The target is small ribosomal subunit protein uS19c.

Target sequence: MARSSKRGPFVANHLIREIRNLNIQKKRKLITTWSRASAIVPIMIGHTIAVHNGREHLPIYVTDRMVGHKLGEFVPTRNFRGHAKSDKGSRR

Starting binder sequence: DEELQREISTFLIIKRAGRRQSKEYGRWAEFYRGQLEAFFEGIAKKFGLSDEELERLIEEKENQ

Predicted structure:
């Protein structure tokens, strides 16, 4: 049975660290990141994360419906197919 | 109070970003509208504000 850390969600270290710090302080502030590959995890719910799209940081308000998706899915570049339809995001 | 002002400022940042994205990528307007609705409701609930009270505070901040 192949249980490895590679099956867990990837979250950039700087992002997880900042979110943990804000949660400890019980504060909310705009968090900036370039990590489109980071997964959205439950500790992020209620935070606003500005994710770089190649031109600017676009703010995304994290809701519990977004958990399991990657930040880049909600920050379009050219020819991105748009935001996910409801049934496509169920894979975790 | 300071936290409320910070949240209202964040709301306006999302609103301005949504306007830019909607102008460039029209179908993303619905996404940002939903984001703003969710954020607005979250602020109103967290701070015990009516919709009208929060709208007034946001408008006041926006005019600064």
């Amino acid at each position: 049975m192949a249980r490895s850390s590679k099956r867990g969600p990837f979250v950039a270290n700087h992002l997880i660290r900042e979110i943990r710090n804000l949660n400890i302080q019980k504060k909310r502030k705009l968090i900036t990141t370039w990590s489109r590959a980071s997964a959205i995890v439950p500790i992020m719910i209620g935070h606003t994360i500005a994710v770089h799209n190649g031109r600017e940081h676009l703010p995304i308000y994290v809701t519990d419906r977004m958990v399991g998706h990657k930040l880049g899915e909600f920050v379009p570049t050219r020819n991105f197919r748009g935001h996910a339809k409801s049934d496509k995001g169920s894979r975790r | 109070d300071e936290e409320l002002q910070r949240e209202i400022s964040t709301f306006l940042i999302i609103k301005r970003a949504g306007r830019r994205q909607s102008k460039e990528y029209g179908r993303w307007a619905e996404f940002y509208r939903g984001q703003l609705e969710a954020f607005f409701e979250g602020i109103a609930k967290k701070f015990g504000l009516s919709d009208e009270e929060l709208e007034r505070l946001i408008e006041e901040k926006e005019n600064q």

All structures and changes in binding described here come from prediction, not measurement.

Trial 1. What do the substitutions Q35S and K46E, both in the binder's second helix, do to the starting design?

Result: The variant scores far below the start and is dropped. Binder Q35 lies against target Y61 and hydrogen-bonds to its backbone, while binder K46 only grazes target R28. Serine may be too short to reach that backbone, but the variant cannot be placed reliably on the target, and neither substitution is tested alone.

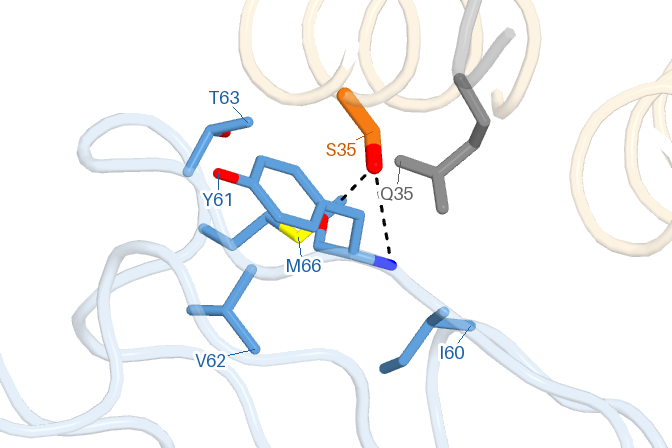
Q35S near target I60, Y61 and V62, with the old side chain in gray, the new one in orange and target residues in blue. Only one of the repeated predictions is pictured each time, with dashes for its possible hydrogen bonds; the discussion ignores those that don't recur across predictions.

Trial 2. What happens when W28I puts a smaller hydrophobic side chain in the second helix?

Result: Predicted binding is about the same, so the start is retained. Tryptophan rests on target F74 and P76, whereas isoleucine reaches only P76. Binder Y32 gains a hydrogen bond to the backbone of target P59, which may offset the loss.

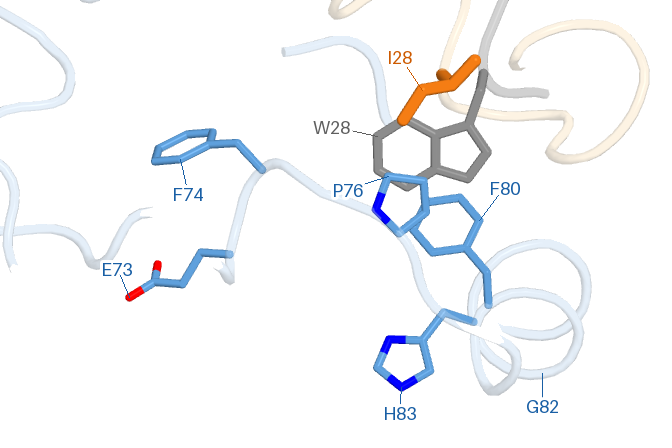
W28I beside target F74, P76 and F80.

Trial 3. How does E24D in the first helix fare together with F31V in the second?

Result: This is a far poorer predicted binder, and the start stays. Binder E24 has no stable partner on the target, but F31 sits against target I60 and F74. Valine could leave that hydrophobic patch poorly covered, though this is an inference from a paired change that yields no trustworthy bound arrangement.

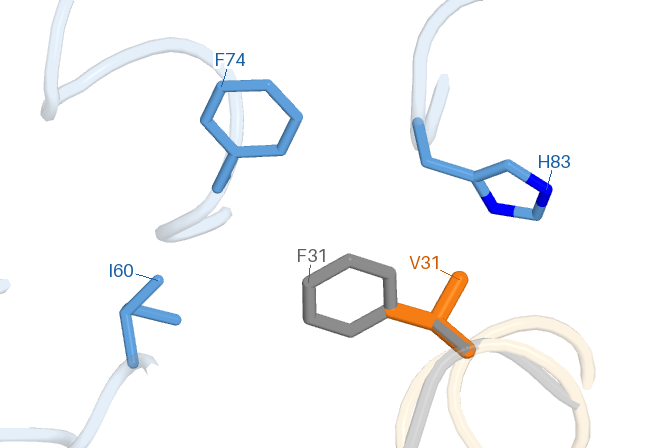
F31V overlaid on the earlier design's pose, with target I60, F74 and H83.

Trial 4. Does R20K, exchanging one positive side chain for another in the first helix, make a difference?

Result: The variant scores about level with the start, and R20 remains. Arginine and lysine both form a salt bridge with target E56, suggesting that either can supply the charge.

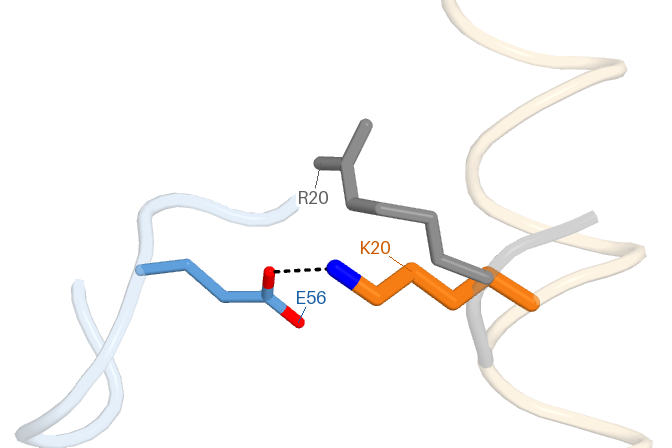
R20K next to target E56.

Trial 5. What follows from Y25R in the binder's loop and F39M in its second helix?

Result: The modelled interaction gets stronger, making this the best design so far. Where tyrosine only brushes target R78, arginine lies on P76 and hydrogen-bonds to the backbone of T77. Methionine keeps phenylalanine's contact with target Y61. Elsewhere, binder I14 gains contact with target Y61 and binder F31 loses target I60. The benefit could come from the loop, from a more adaptable fit on Y61, or from both.

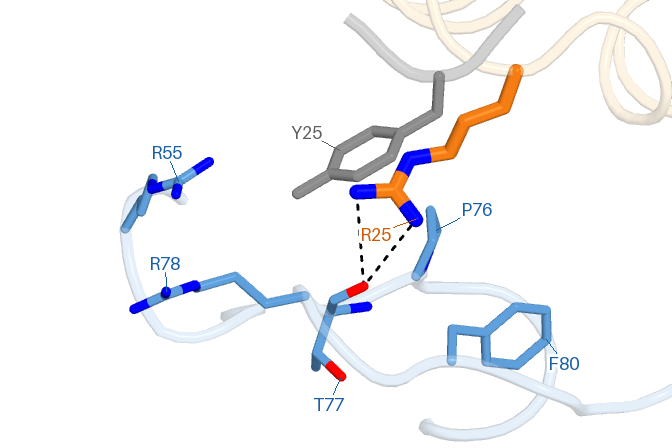
Y25R alongside target P76, T77 and R78.

Trial 6. With R25 and M39 in place, what comes of adding Q21M in the first helix and A38Y in the second?

Result: The variant is inferior by the score and is set aside. At binder position 21, methionine keeps target L58 and adds P76; at 38, tyrosine keeps target Y61 and adds T63. Binder I14 and F31 also pick up target I60. These added contacts do not explain the decline.

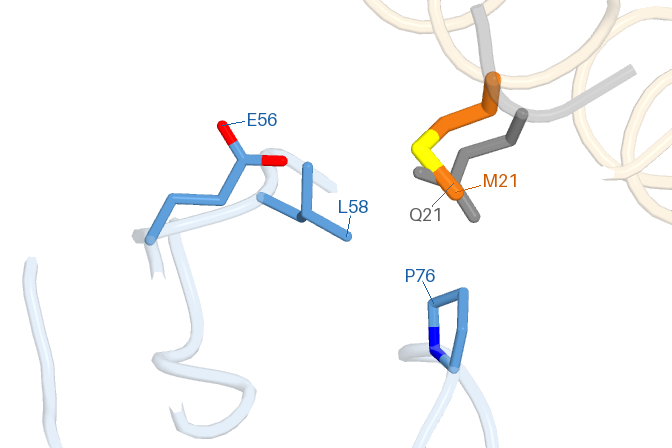
Q21M among target E56, L58 and P76.

Trial 7. What is the effect of R25K in the loop?

Result: Predicted binding hardly changes, and R25 is kept. Lysine holds no lasting contact, giving up arginine's packing on target P76 and its hydrogen bond to the T77 backbone. Those contacts may therefore contribute less than the structure suggests.

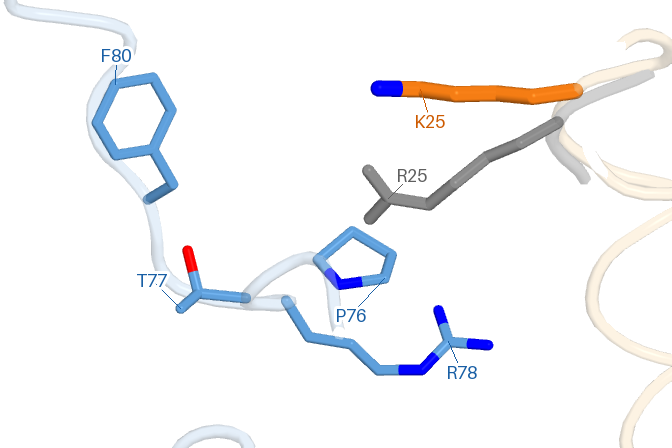
R25K with target P76, T77 and R78.

Trial 8. How does the design respond to R6H and R20F, both in the first helix?

Result: It is predicted to bind more weakly, so neither substitution is carried forward. Binder R6 leans on target K29, while histidine finds no regular partner. Phenylalanine replaces R20's salt bridge to target E56 with a glancing touch. Binder A38 also loses target Y61, as binder I14 gains target I60. Losing the charge pair plausibly hurts, but its share cannot be separated from that of R6H.

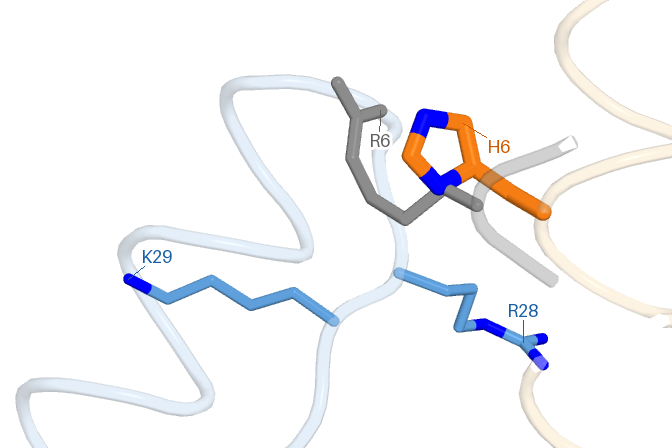
R6H near target R28 and K29.

Trial 9. What does R27V do in the second helix?

Result: It scores about the same as the best design so far and is not adopted. Arginine only skims target A84 and valine makes no persistent contact, consistent with a peripheral position. Binder R6 also comes near the similarly charged target K27.

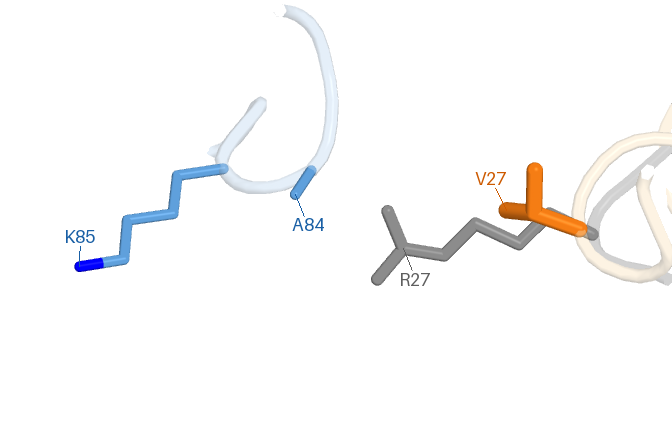
R27V beside target A84 and K85.

Trial 10. What if A17M in the first helix is combined with R25M in the loop?

Result: The modelled interaction gets weaker, and both are discarded. Binder A17 touches target P59, and methionine there extends to L58 as well. Binder M25 retains target P76 but lacks the hydrogen bond to T77. Since R25K loses that bond at little cost, crowding at 17 or loss of charge at 25 seems a likelier cause, though neither is isolated.

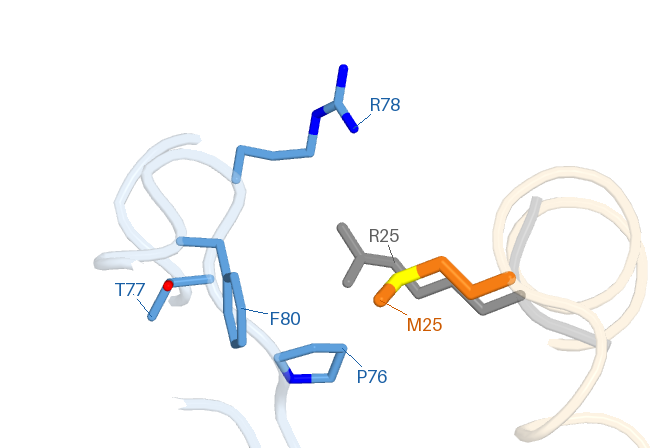
R25M near target P76, T77 and R78.

Trial 11. Where does G18A in the first helix, paired with R27G in the second, leave the design?

Result: The pair scores below the best design so far and is not kept. Neither residue at binder position 18 engages the target, and R27G removes only a faint touch on target A84, so contacts explain little. With valine tolerated at 27, glycine may be loosening the helix, or alanine may fit poorly at 18.

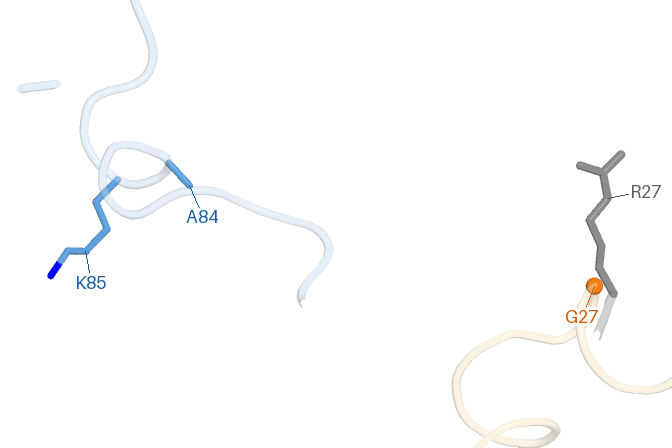
R27G with target A84 and K85.

Trial 12. Does it matter if I14L moves the branch point of a side chain in the first helix?

Result: The variant is a better predicted binder and becomes the best design so far. Isoleucine contacts target T48, P59 and Y61, while leucine keeps only P59, and binder R25 gains contact with target R78. The gain belongs to this single substitution, although the contacts do not clearly account for it. Leucine's greater preference for helices, or an easier fit, may be responsible.

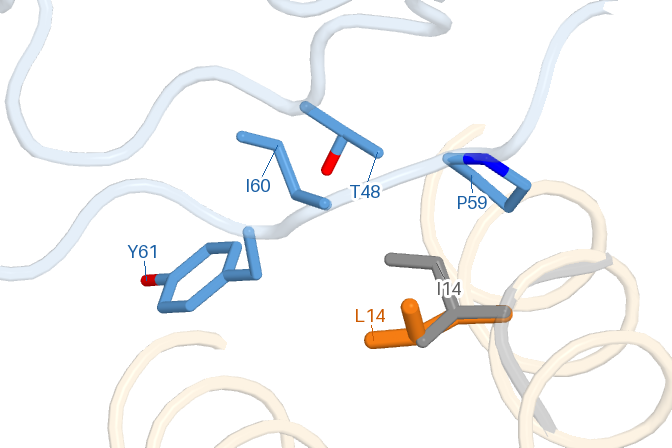
I14L among target T48, P59, I60 and Y61.

Trial 13. On the design carrying L14, how do T10I in the first helix and W28M in the second perform?

Result: The combination is predicted to bind more tightly, and both substitutions join the best design so far. At binder position 10, threonine meets only target T48, whereas isoleucine also reaches R28 and K29, whose long side chains offer nonpolar surface. At binder position 28, methionine keeps target P76 and releases F74. Binder R6 gains a hydrogen bond to the backbone of target R28, and binder L14 reaches target I60. Meanwhile, binder R25 leaves target R78, and binder K46 approaches the positive target R28. Broader packing at 10 is a plausible explanation, but the credit belongs to the pair.

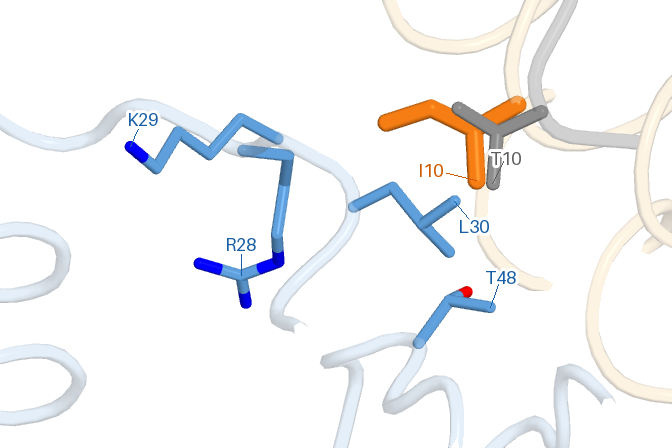
T10I beside target R28, K29, L30 and T48.

Trial 14. What is the outcome of E7Y in the first helix with K46Q in the second?

Result: This is a poorer predicted binder, so E7 and K46 stay. Tyrosine lies against target R28 as glutamate does, and glutamine removes the like-charge encounter with R28 without forming a stable contact. Losing a negative charge beside that arginine may outweigh any relief from repulsion, although either substitution could be at fault.

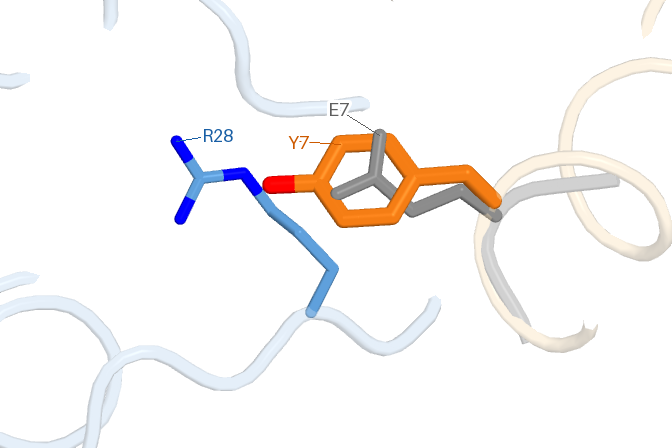
E7Y next to target R28.

Trial 15. How does the binder fare with I10W in the first helix and M39L in the second?

Result: The modelled interaction gets much weaker, and the pair is rejected. Like isoleucine, tryptophan touches target R28 and K29, but it trades T48 for L30. Binder I13 loses target L30, binder R6 loses its backbone hydrogen bond to target R28, and binder E7 switches from packing on that arginine to a salt bridge. Leucine keeps methionine's contact with target Y61. The pattern suggests that the large ring disturbs the first helix's fit, though M39L may contribute.

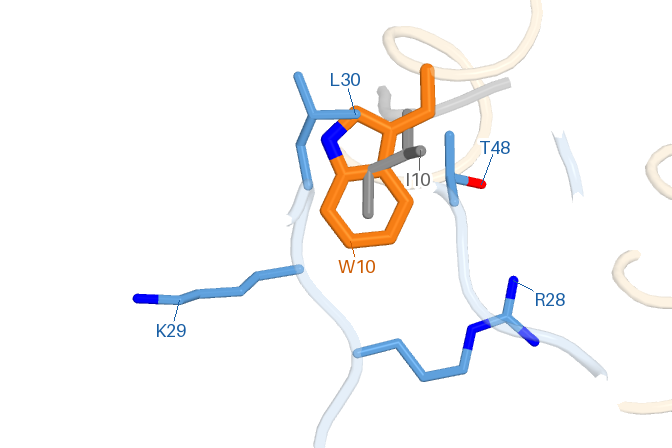
I10W among target R28, K29, L30 and T48.

Trial 16. What does the charge reversal E24K do at the end of the first helix?

Result: Predicted binding is essentially unchanged, and E24 is retained. Glutamate has no consistent target contact and lysine only just reaches target E56, probably too little for the opposite charges to matter.

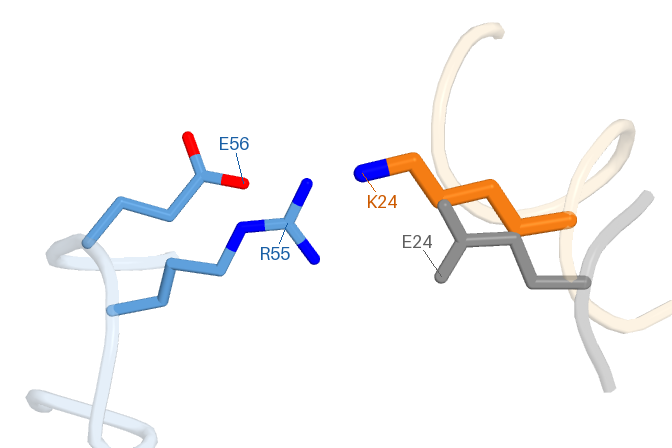
E24K near target R55 and E56.

The best design overall comes from trial 13 and carries T10I, I14L, Y25R, W28M and F39M. It is far superior to the start by the score, and its interface is predicted with confidence.

Final binder sequence: DEELQREISIFLILKRAGRRQSKERGRMAEFYRGQLEAMFEGIAKKFGLSDEELERLIEEKENQ

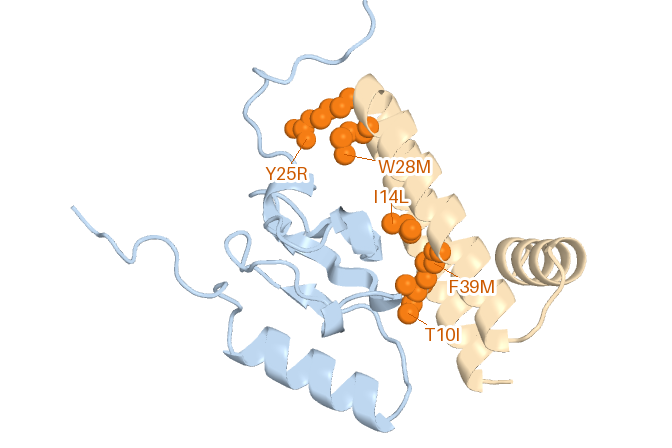
The whole final complex, with the target in pale blue, the binder in pale orange and side chains that differ from the start as orange spheres.

Against this target, the predictions favor a first helix lined with modestly sized hydrophobic side chains: binder I10 on target R28, K29 and T48, and binder I13, L14 and A17 around target P59, with leucine preferred to isoleucine at 14. Charged residues flank this strip. Binder R6 and E7 meet target R28, and arginine or lysine at 20 pairs with target E56.

In the second helix, they favor keeping aromatic F31 over target I60 and F74, and Q35, long enough to hydrogen-bond to the backbone of target Y61, with small A38 and flexible M39 against the same tyrosine. Binder position 28 can cover target P76 without an aromatic ring, and loop position 25 accepts arginine or lysine.

The changes to avoid all come from paired substitutions, so each is tentative: shortening binder F31 or Q35, placing tryptophan at 10, enlarging A17 or A38, putting glycine at 27, and removing the charge at 6, 7, 20 or 25. Extra contacts alone do not make a better predicted binder.